Changing an antibody against a cyanobacterial acyl carrier protein

The target, an acyl carrier protein from Cyanophyceae: MAKENIQVGANASDTESTSKTPTEVQQWLKNYVAELMEVAPETIDIGIPFDRYGLDSSAAIGLTGDLEDWLGIELDPTLLYDYPTIKALTQYLTTTVIAK

The starting binder, an antibody Fv with chains VH and VL: VH: EVQLQESGPSLVKPSQTLSLTCSVTGDSISKGKSSWIRKFPGNKLEYMGYIRDGGFTLYHPSLKSRISITRDTSKNQYYLQLNSVTTEDTATYYCARGNLDYWGQGTSVTVSS VL: DIVLTQSPATLSVTPGDSVSLSCRASQSVSKNLHWYQQKSHESPRLLIKYASTLESGIPSRFSGSGSGTDFTLSINSVETEDFGMYFCQQYMSPPLTFGGGTKLEIK

This is the structural model for those sequences.
């Protein structure tokens, strides 16, 4: 392949999300929590703490691991304690961890 | 080099339980994602689910009532158990690790009387 | 479930031809679309991750493009070892799903 890097340019997708955007991260987290809770993603309130949704410590470890894999970045094991909502976690990830 | 090998029966009778083993070398299954995928006749692939760090599992919703994925980290093996099989479960079963970057050879399973 | 629709189902070509394979998602997966190759009697092999990132060890004649719902895998100058099945796969929304595949076969 002539291209080895993700292309970011001036074409129709020059604002494309080769790195994860806030909207993409938020939606991924909503989809994940919705799957665990067996509800539709649109019913997930991004401001409600994960533990209020019933995520126990095992599920929190699983979510953090899947998120690490999805982002390709090592994450702090205390992540969901420090940022206990989808909203807070999305903000932290996109401004501090993923930020360029 | 990470290598995966499926093993188990090639023929299972309807209503029985399908049990498969994935033996992993070159990496520890105590960390990361350990998955099962199947390919039906006609080349349709279905992601069945995984087990990962801490023993957390996540299963395809259509299989939740009859699937179990477990592991033995001391043997570096993980397992698929699929209860109450029918002929619709006839497929080639694969184990895979990580973000599906390492796959086993696959094992063909026929569910038939 | 996000449905991935691949077309064409079968593509018959002569070595040296350049080809494009399509994958369409029932809803946006952003760039979270990956491509696999499966040759006869082999396991699937990851070719392209995140729509356009070539996996290490994959020949440069393979490339991927697209975002959102429409994705393309391109093979520039098909070689005889390229014949087989090609699958797209998403993990933007659980459950993880695969497309129905495109069979690339010799004309």
């Amino acid at each position: 392949m002539a291209k080895e890097n993700i292309q970011v340019g001036a074409n129709a997708s020059d604002t494309e999300s080769t790195s994860k955007t806030p909207t993409e991260v938020q939606q991924w987290l909503k989809n994940y929590v919705a799957e665990l809770m067996e509800v539709a993603p649109e019913t997930i309130d991004i401001g409600i703490p994960f533990d209020r949704y019933g995520l126990d410590s095992s599920a929190a470890i699983g979510l953090t691991g899947d998120l690490e894999d999805w982002l390709g970045i090592e994450l702090d094991p205390t992540l969901l304690y420090d940022y206990p909502t989808i909203k807070a976690l999305t903000q932290y990830l996109t401004t501090t961890v993923i930020a360029k | 080099e990470v290598q995966l090998q499926e093993s188990g029966p090639s023929l299972v009778k309807p209503s029985q339980t399908l049990s498969l083993t994935c033996s992993v070398t070159g990496d520890s299954i105590s960390k990361g994602k350990s998955s099962w995928i199947r390919k039906f006749p006609g080349n349709k692939l279905e992601y069945m689910g995984y087990i990962r760090d801490g023993g957390f599992t996540l299963y395809h919703p259509s299989l939740k009532s009859r699937i179990s994925i477990t592991r033995d980290t001391s043997k570096n093996q993980y397992y698929l158990q699929l209860n109450s099989v029918t002929t619709e479960d006839t497929a080639t079963y694969y184990c895979a690790r990580g973000n599906l970057d390492y796959w086993g050879q696959g094992t063909s399973v026929t569910v038939s009387s | 479930d996000i449905v991935l629709t691949q077309s064409p189902a079968t593509l018959s070509v002569t070595p040296g031809d350049s080809v494009s394979l399509s994958c369409r998602a029932s809803q946006s997966v952003s760039k979270n679309l990956h491509w696999y190759q499966q040759k006869s009697h082999e396991s699937p092999r990851l070719l392209i991750k995140y729509a356009s990132t070539l996996e290490s060890g994959i020949p440069s004649r393979f490339s991927g493009s697209g975002s959102g719902t429409d994705f393309t895998l391109s093979i520039n100058s098909v070689e005889t070892e390229d014949f087989g099945m090609y699958f797209c796969q998403q993990y933007m929304s659980p459950p993880l799903t695969f497309g129905g595949g495109t069979k690339l076969e010799i004309k």

The site is mostly helical. It includes acidic residues (E24, E35, D66, D69, and E38 in a loop), aromatic rings (W28, Y32, W70) and a patch formed by L36, S58, A59 and G62. Binder residues carry the label VH or VL and are numbered sequentially along each chain, without an antibody numbering scheme.

All structures and outcomes here are computed rather than measured, with binding judged by how a structure prediction model scores each variant's interface. Each step makes one change to the baseline, the best design so far.

Step 1. What happens on changing Y to F at position 50 of VH, in CDR-H2?

Result: The variant is far inferior by the score. VH Y50 hydrogen bonds to target Y32 and D66 and rests against D66. Phenylalanine keeps the ring but lacks the hydroxyl, and the model can no longer place the antibody reliably. This suggests that the hydroxyl is an anchor.

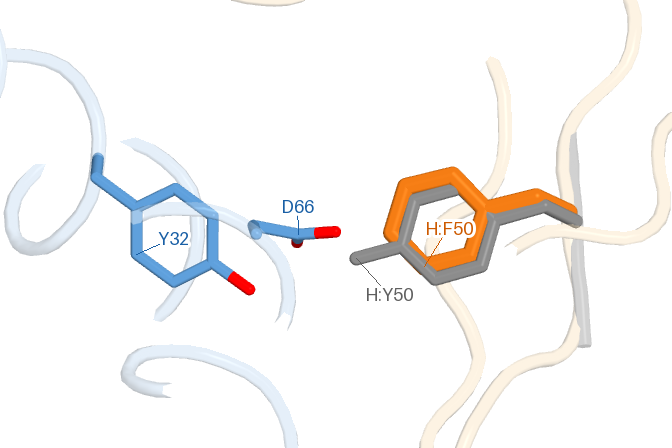
Y to F at VH 50, overlaid on the baseline pose near target Y32 and D66, with the old side chain gray, the new one orange and target residues blue. Each close-up shows one of several predicted models, with close polar atoms joined by dashes; a bond that most other predictions lack is treated as absent in the text.

Step 2. How does K to Y at position 31 of VL, in CDR-L1, fare?

Result: It is computed to be strongly unfavorable. VL K31 lies against target E16 and forms a salt bridge with it. With tyrosine, no dependable pose emerges. The lost charge may be responsible, or the ring may fit poorly.

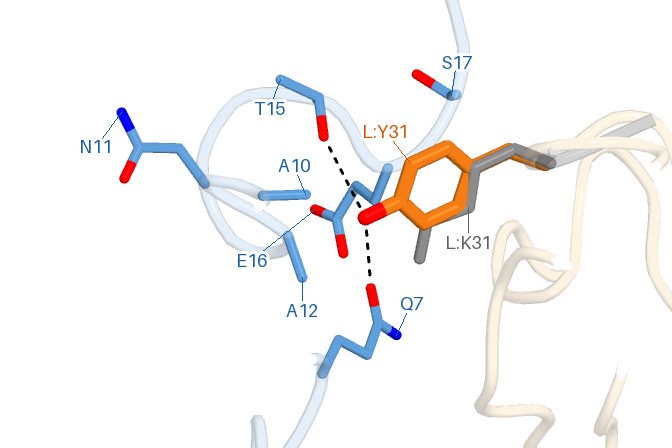
K to Y at VL 31, with target residues including T15, E16 and S17.

Step 3. What about S to T at position 30 of VH, in CDR-H1?

Result: The score is essentially unchanged. Neither residue keeps a contact with the target, so the extra methyl group probably has little to act on. The baseline keeps serine.

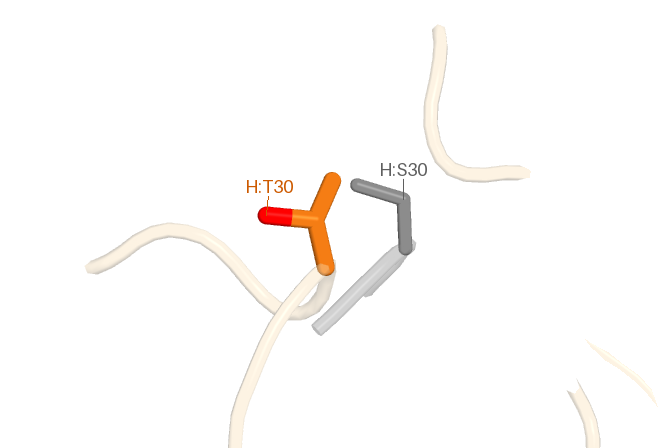
S to T at VH 30, with no target residue close enough to draw.

Step 4. What follows from P to K at position 94 of VL, in CDR-L3?

Result: The variant is inferior by the score. VL P94 nestles against target N31, Y32 and E35, whereas lysine only grazes the latter two and the antibody shifts. VH K33 gains a salt bridge to target D69, VH D53 meets I61, and the VH G54 backbone bonds to S58. However, the hydrogen bonds from VH Y50 to target Y32 and from VH N99 to the D69 backbone disappear, as does the packing of VL S30 on E24. The compact proline ring seems to seat this loop better than a flexible chain, even one whose charge could attract E35.

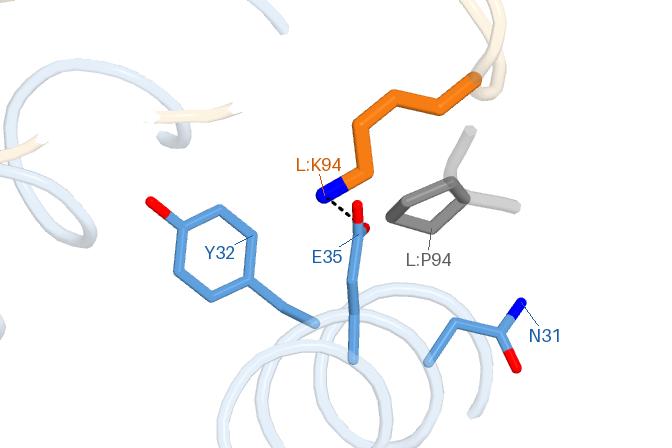
P to K at VL 94, with target N31, Y32 and E35.

Step 5. What does R to Y at position 52 of VH, in CDR-H2, do?

Result: The change is computed to be highly unfavorable. VH R52 lies across target G62 and G65 and forms salt bridges with both D66 and D69. Tyrosine offers bulk but no positive charge for that acidic pair, and the predicted placement becomes unreliable.

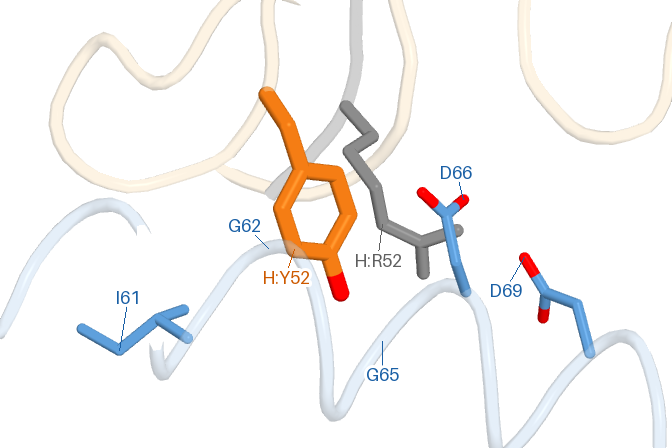
R to Y at VH 52, with target I61, G62, G65, D66 and D69.

Step 6. How does the design respond to S to Y at position 93 of VL, in CDR-L3?

Result: It scores about level with the baseline. Serine touches target N31, while tyrosine also reaches Q27 and W28. The pose shifts, letting VL M92 meet target K20 and bond through its backbone to W70. In exchange, VH Y50 stops packing against target D66, VL S30 stops packing against E24, and VH N99 loses its bond to the D69 backbone. Gains and losses appear to cancel, and serine stays.

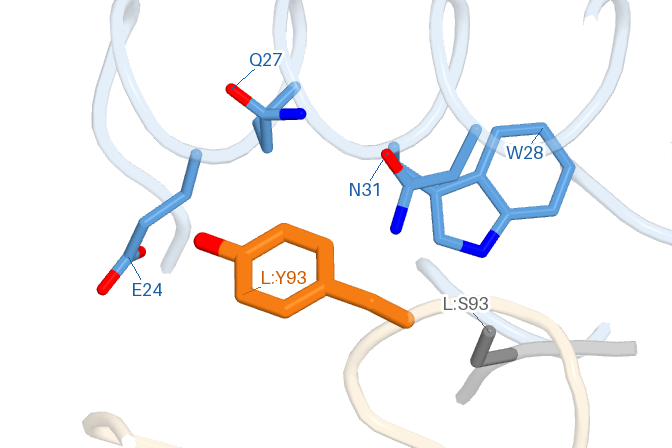
S to Y at VL 93, with target E24, Q27, W28 and N31.

Step 7. What comes of R to H at position 52 of VH?

Result: This variant is far inferior by the score, and the model finds no convincing pose. Histidine is shorter than arginine and mostly uncharged at neutral pH, so it is unlikely to bridge target D66 and D69.

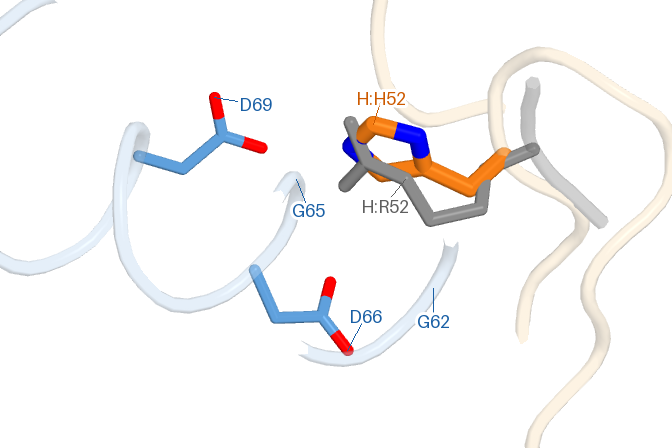
R to H at VH 52, overlaid on the baseline pose near target G62, G65, D66 and D69.

Step 8. What is the effect of G to D at position 55 of VH, in CDR-H2?

Result: The change is computed to be favorable, and VH D55 joins the baseline. Neither glycine nor aspartate holds a contact with the target. The one gain is on the other chain, a backbone hydrogen bond from VL Y91 to target W28. Aspartate might steady the loop carrying VH R52 and F56, but the contacts do not explain the improvement.

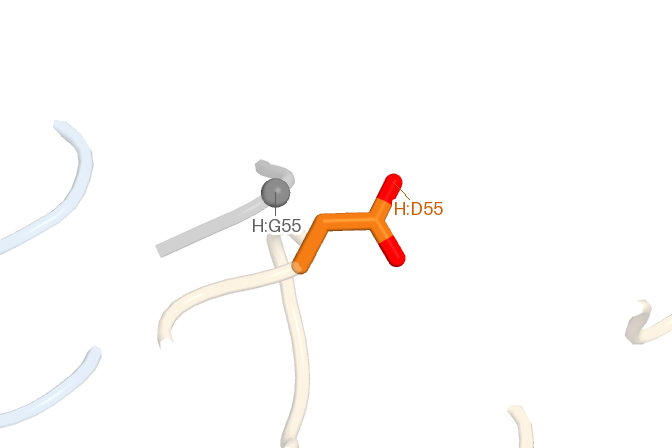
G to D at VH 55, with no target residue close enough to draw.

Step 9. How does S to R at position 30 of VL, in CDR-L1, turn out?

Result: It is inferior by the score, by a wide margin. VL S30 sits against target E24 and hydrogen bonds to it. Arginine could in principle pair with that glutamate, yet it leaves the pose uncertain. A short polar group probably fits where a long one does not, however complementary its charge.

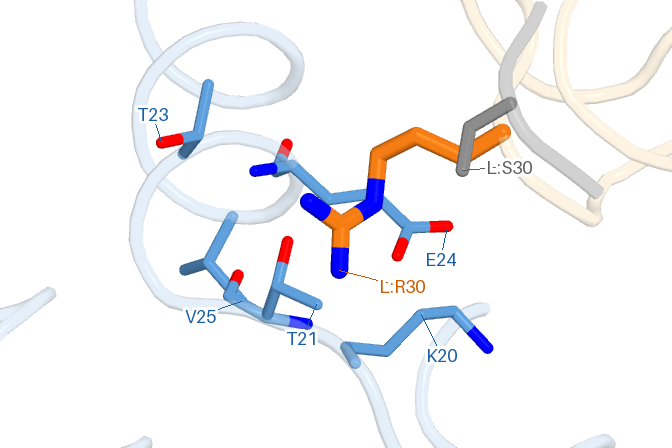
S to R at VL 30, overlaid on the baseline pose near target residues including K20, T23 and E24.

Step 10. What happens with R to Q at position 52 of VH?

Result: The change is computed to be very unfavorable, with no trustworthy pose. Glutamine is flexible and can donate hydrogen bonds, but it cannot form arginine's salt bridges to target D66 and D69. Polarity alone seems insufficient.

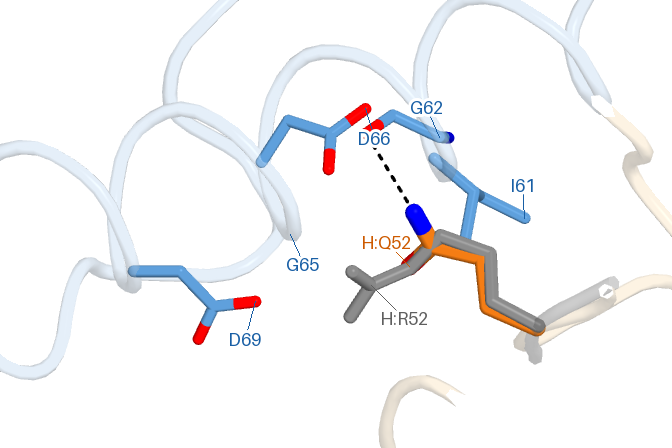
R to Q at VH 52, with target I61, G62, G65, D66 and D69.

Step 11. What about Y to L at position 50 of VH?

Result: The variant is far inferior by the score and cannot be placed with confidence. Like phenylalanine, leucine has no group to hydrogen bond with target Y32 and D66. Both outcomes point to a need for the hydroxyl that hydrophobic contact cannot meet.

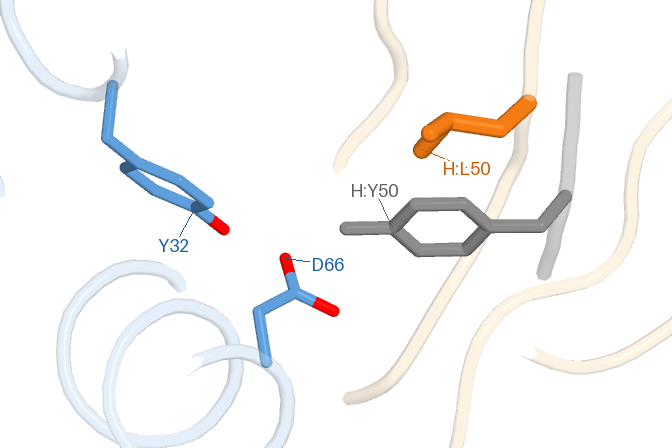
Y to L at VH 50, with target Y32 and D66.

Step 12. What does Y to W at position 91 of VL, in CDR-L3, bring?

Result: It is computed to be unfavorable. VL Y91 leans on target W28 and bonds to it through the backbone. Tryptophan retains the backbone bond but loses the packing, which suggests that the larger ring is harder to accommodate.

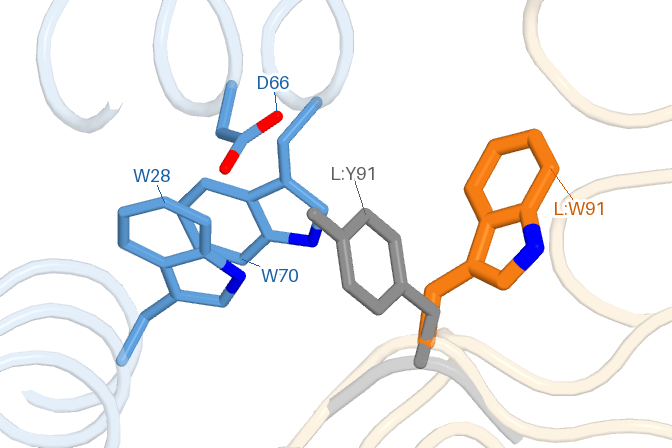
Y to W at VL 91, with target W28, D66 and W70.

Step 13. How does R to D at position 52 of VH fare?

Result: By the score it is greatly inferior, and the model settles on no reliable pose. Aspartate removes the salt bridges and would put a negative charge near target D66 and D69. Since neutral replacements also fare badly, losing arginine's charge and reach is probably enough, even without repulsion.

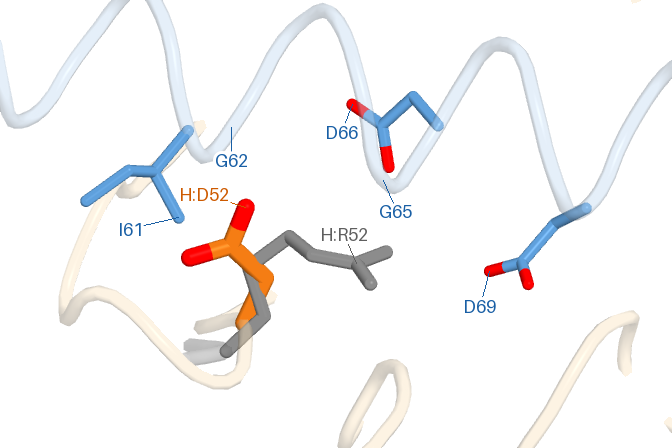
R to D at VH 52, overlaid on the baseline pose near target I61, G62, G65, D66 and D69.

Step 14. What follows from N to H at position 32 of VL, in CDR-L1?

Result: The change is computed to be strongly unfavorable. VL N32 hydrogen bonds to target E24 and W70 and rests against W70. With histidine the placement is doubtful. Its ring can form hydrogen bonds too, but probably cannot match the geometry of the smaller amide between these two partners.

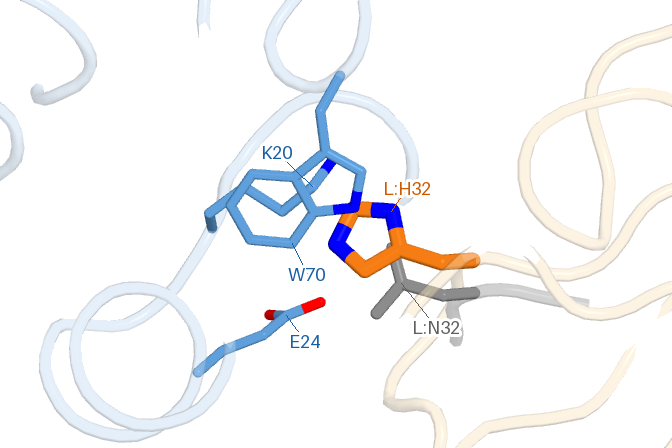
N to H at VL 32, overlaid on the baseline pose near target K20, E24 and W70.

Step 15. What is the effect of P to R at position 95 of VL, in CDR-L3?

Result: The variant is superior by the score and becomes the baseline. Proline has no lasting target contact here. Arginine lies along target E35, forming a salt bridge and a backbone hydrogen bond with it, and VL N32 gains a bond to target K20. VH Y50 no longer packs against target D66, nor VL Y50 against S17, and the bond from VH N99 to the D69 backbone goes. The new charge pair likely outweighs these losses, and it comes from a position with no contact of its own to give up.

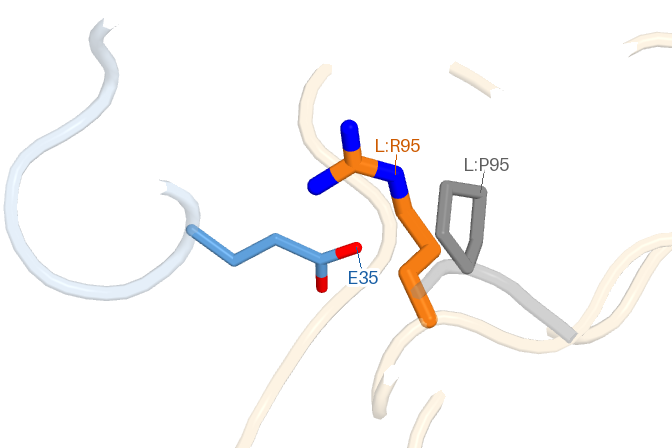
P to R at VL 95, with target E35.

Step 16. What comes of F to G at position 56 of VH, in CDR-H2?

Result: It is computed to be highly unfavorable. VH F56 covers target L36, S58, A59 and G62, while glycine only brushes S58. The antibody shifts, restoring the bond from VH N99 to the target D69 backbone but breaking the salt bridge from VL R95 to E35. The small residues of this patch apparently leave room that a broad ring fills well.

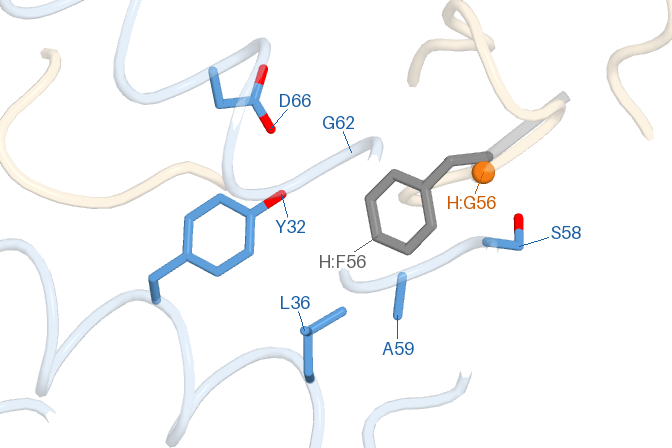
F to G at VH 56, with target residues including L36, S58, A59 and G62.

Step 17. What happens on changing Y to N at position 91 of VL?

Result: This variant is superior by the score, so VL N91 is carried forward. In the current baseline, VL Y91 rests against target W70 and bonds to it through the backbone. Asparagine only skims W28 and W70, and VH R52 loses some packing against target D66. These losses do not explain the gain. Together with the tryptophan result, it may mean that less bulk suits this position.

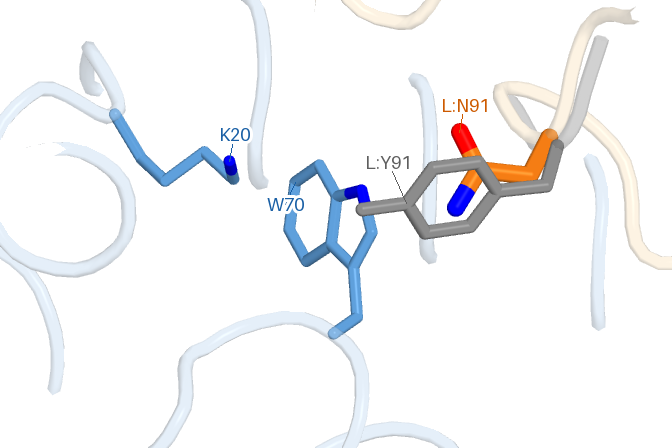
Y to N at VL 91, with target K20 and W70.

Step 18. How does Y to H at position 59 of VH, in CDR-H2, turn out?

Result: The score is about the same, and tyrosine stays. Either ring makes only glancing contact with target E35. The neighboring VH L58 trades its contact with E35 for one with target Y32, apparently an even exchange.

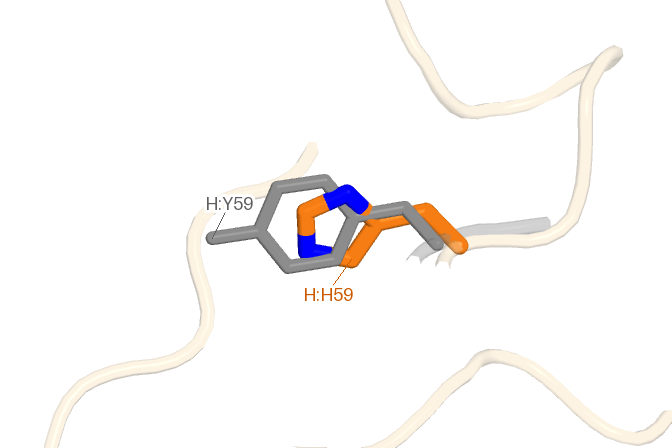
Y to H at VH 59, with no target residue close enough to draw.

The best design overall combines G to D at position 55 of VH, P to R at position 95 of VL, and Y to N at position 91 of VL. It is far superior to the start by the score, and its interface is predicted with confidence.

Its sequence: VH: EVQLQESGPSLVKPSQTLSLTCSVTGDSISKGKSSWIRKFPGNKLEYMGYIRDGDFTLYHPSLKSRISITRDTSKNQYYLQLNSVTTEDTATYYCARGNLDYWGQGTSVTVSS VL: DIVLTQSPATLSVTPGDSVSLSCRASQSVSKNLHWYQQKSHESPRLLIKYASTLESGIPSRFSGSGSGTDFTLSINSVETEDFGMYFCQQNMSPRLTFGGGTKLEIK

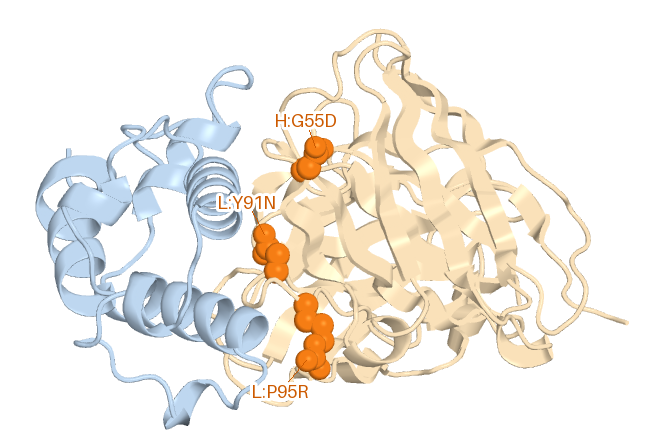
The whole final complex, with the target pale blue, the binder pale orange and the side chains that differ from the start as orange spheres.

For this target, the predictions favor a binder built around three CDR-H2 residues: arginine at VH 52 to bridge target D66 and D69, tyrosine at VH 50 to hydrogen bond with Y32 and D66, and a broad hydrophobic ring at VH 56 to cover the patch around A59 and G62. On VL, they favor small polar side chains at 30 and 32 for target E24 and W70, proline at 94 against N31, Y32 and E35, and arginine at 95 to pair with E35. VH L58, VL M92 and a salt bridge from VH K64 to target E38 also feature in the modelled interface, though no step tests them.

Aspartate at VH 55 and asparagine at VL 91 are favored for reasons the contacts leave open. Lysine is preferred to tyrosine at VL 31, although its salt bridge to target E16 is not among the final design's main contacts.

The predictions argue against removing the charge at VH 52, the hydroxyl at VH 50 or the ring at VH 56, and against enlarging VL 30, 32 or 91. Despite the acidic site, added positive charge is computed to help only at VL 95, where it reaches a partner from a previously idle position, and to hurt at VL 30 and 94, where it replaces a close-fitting residue.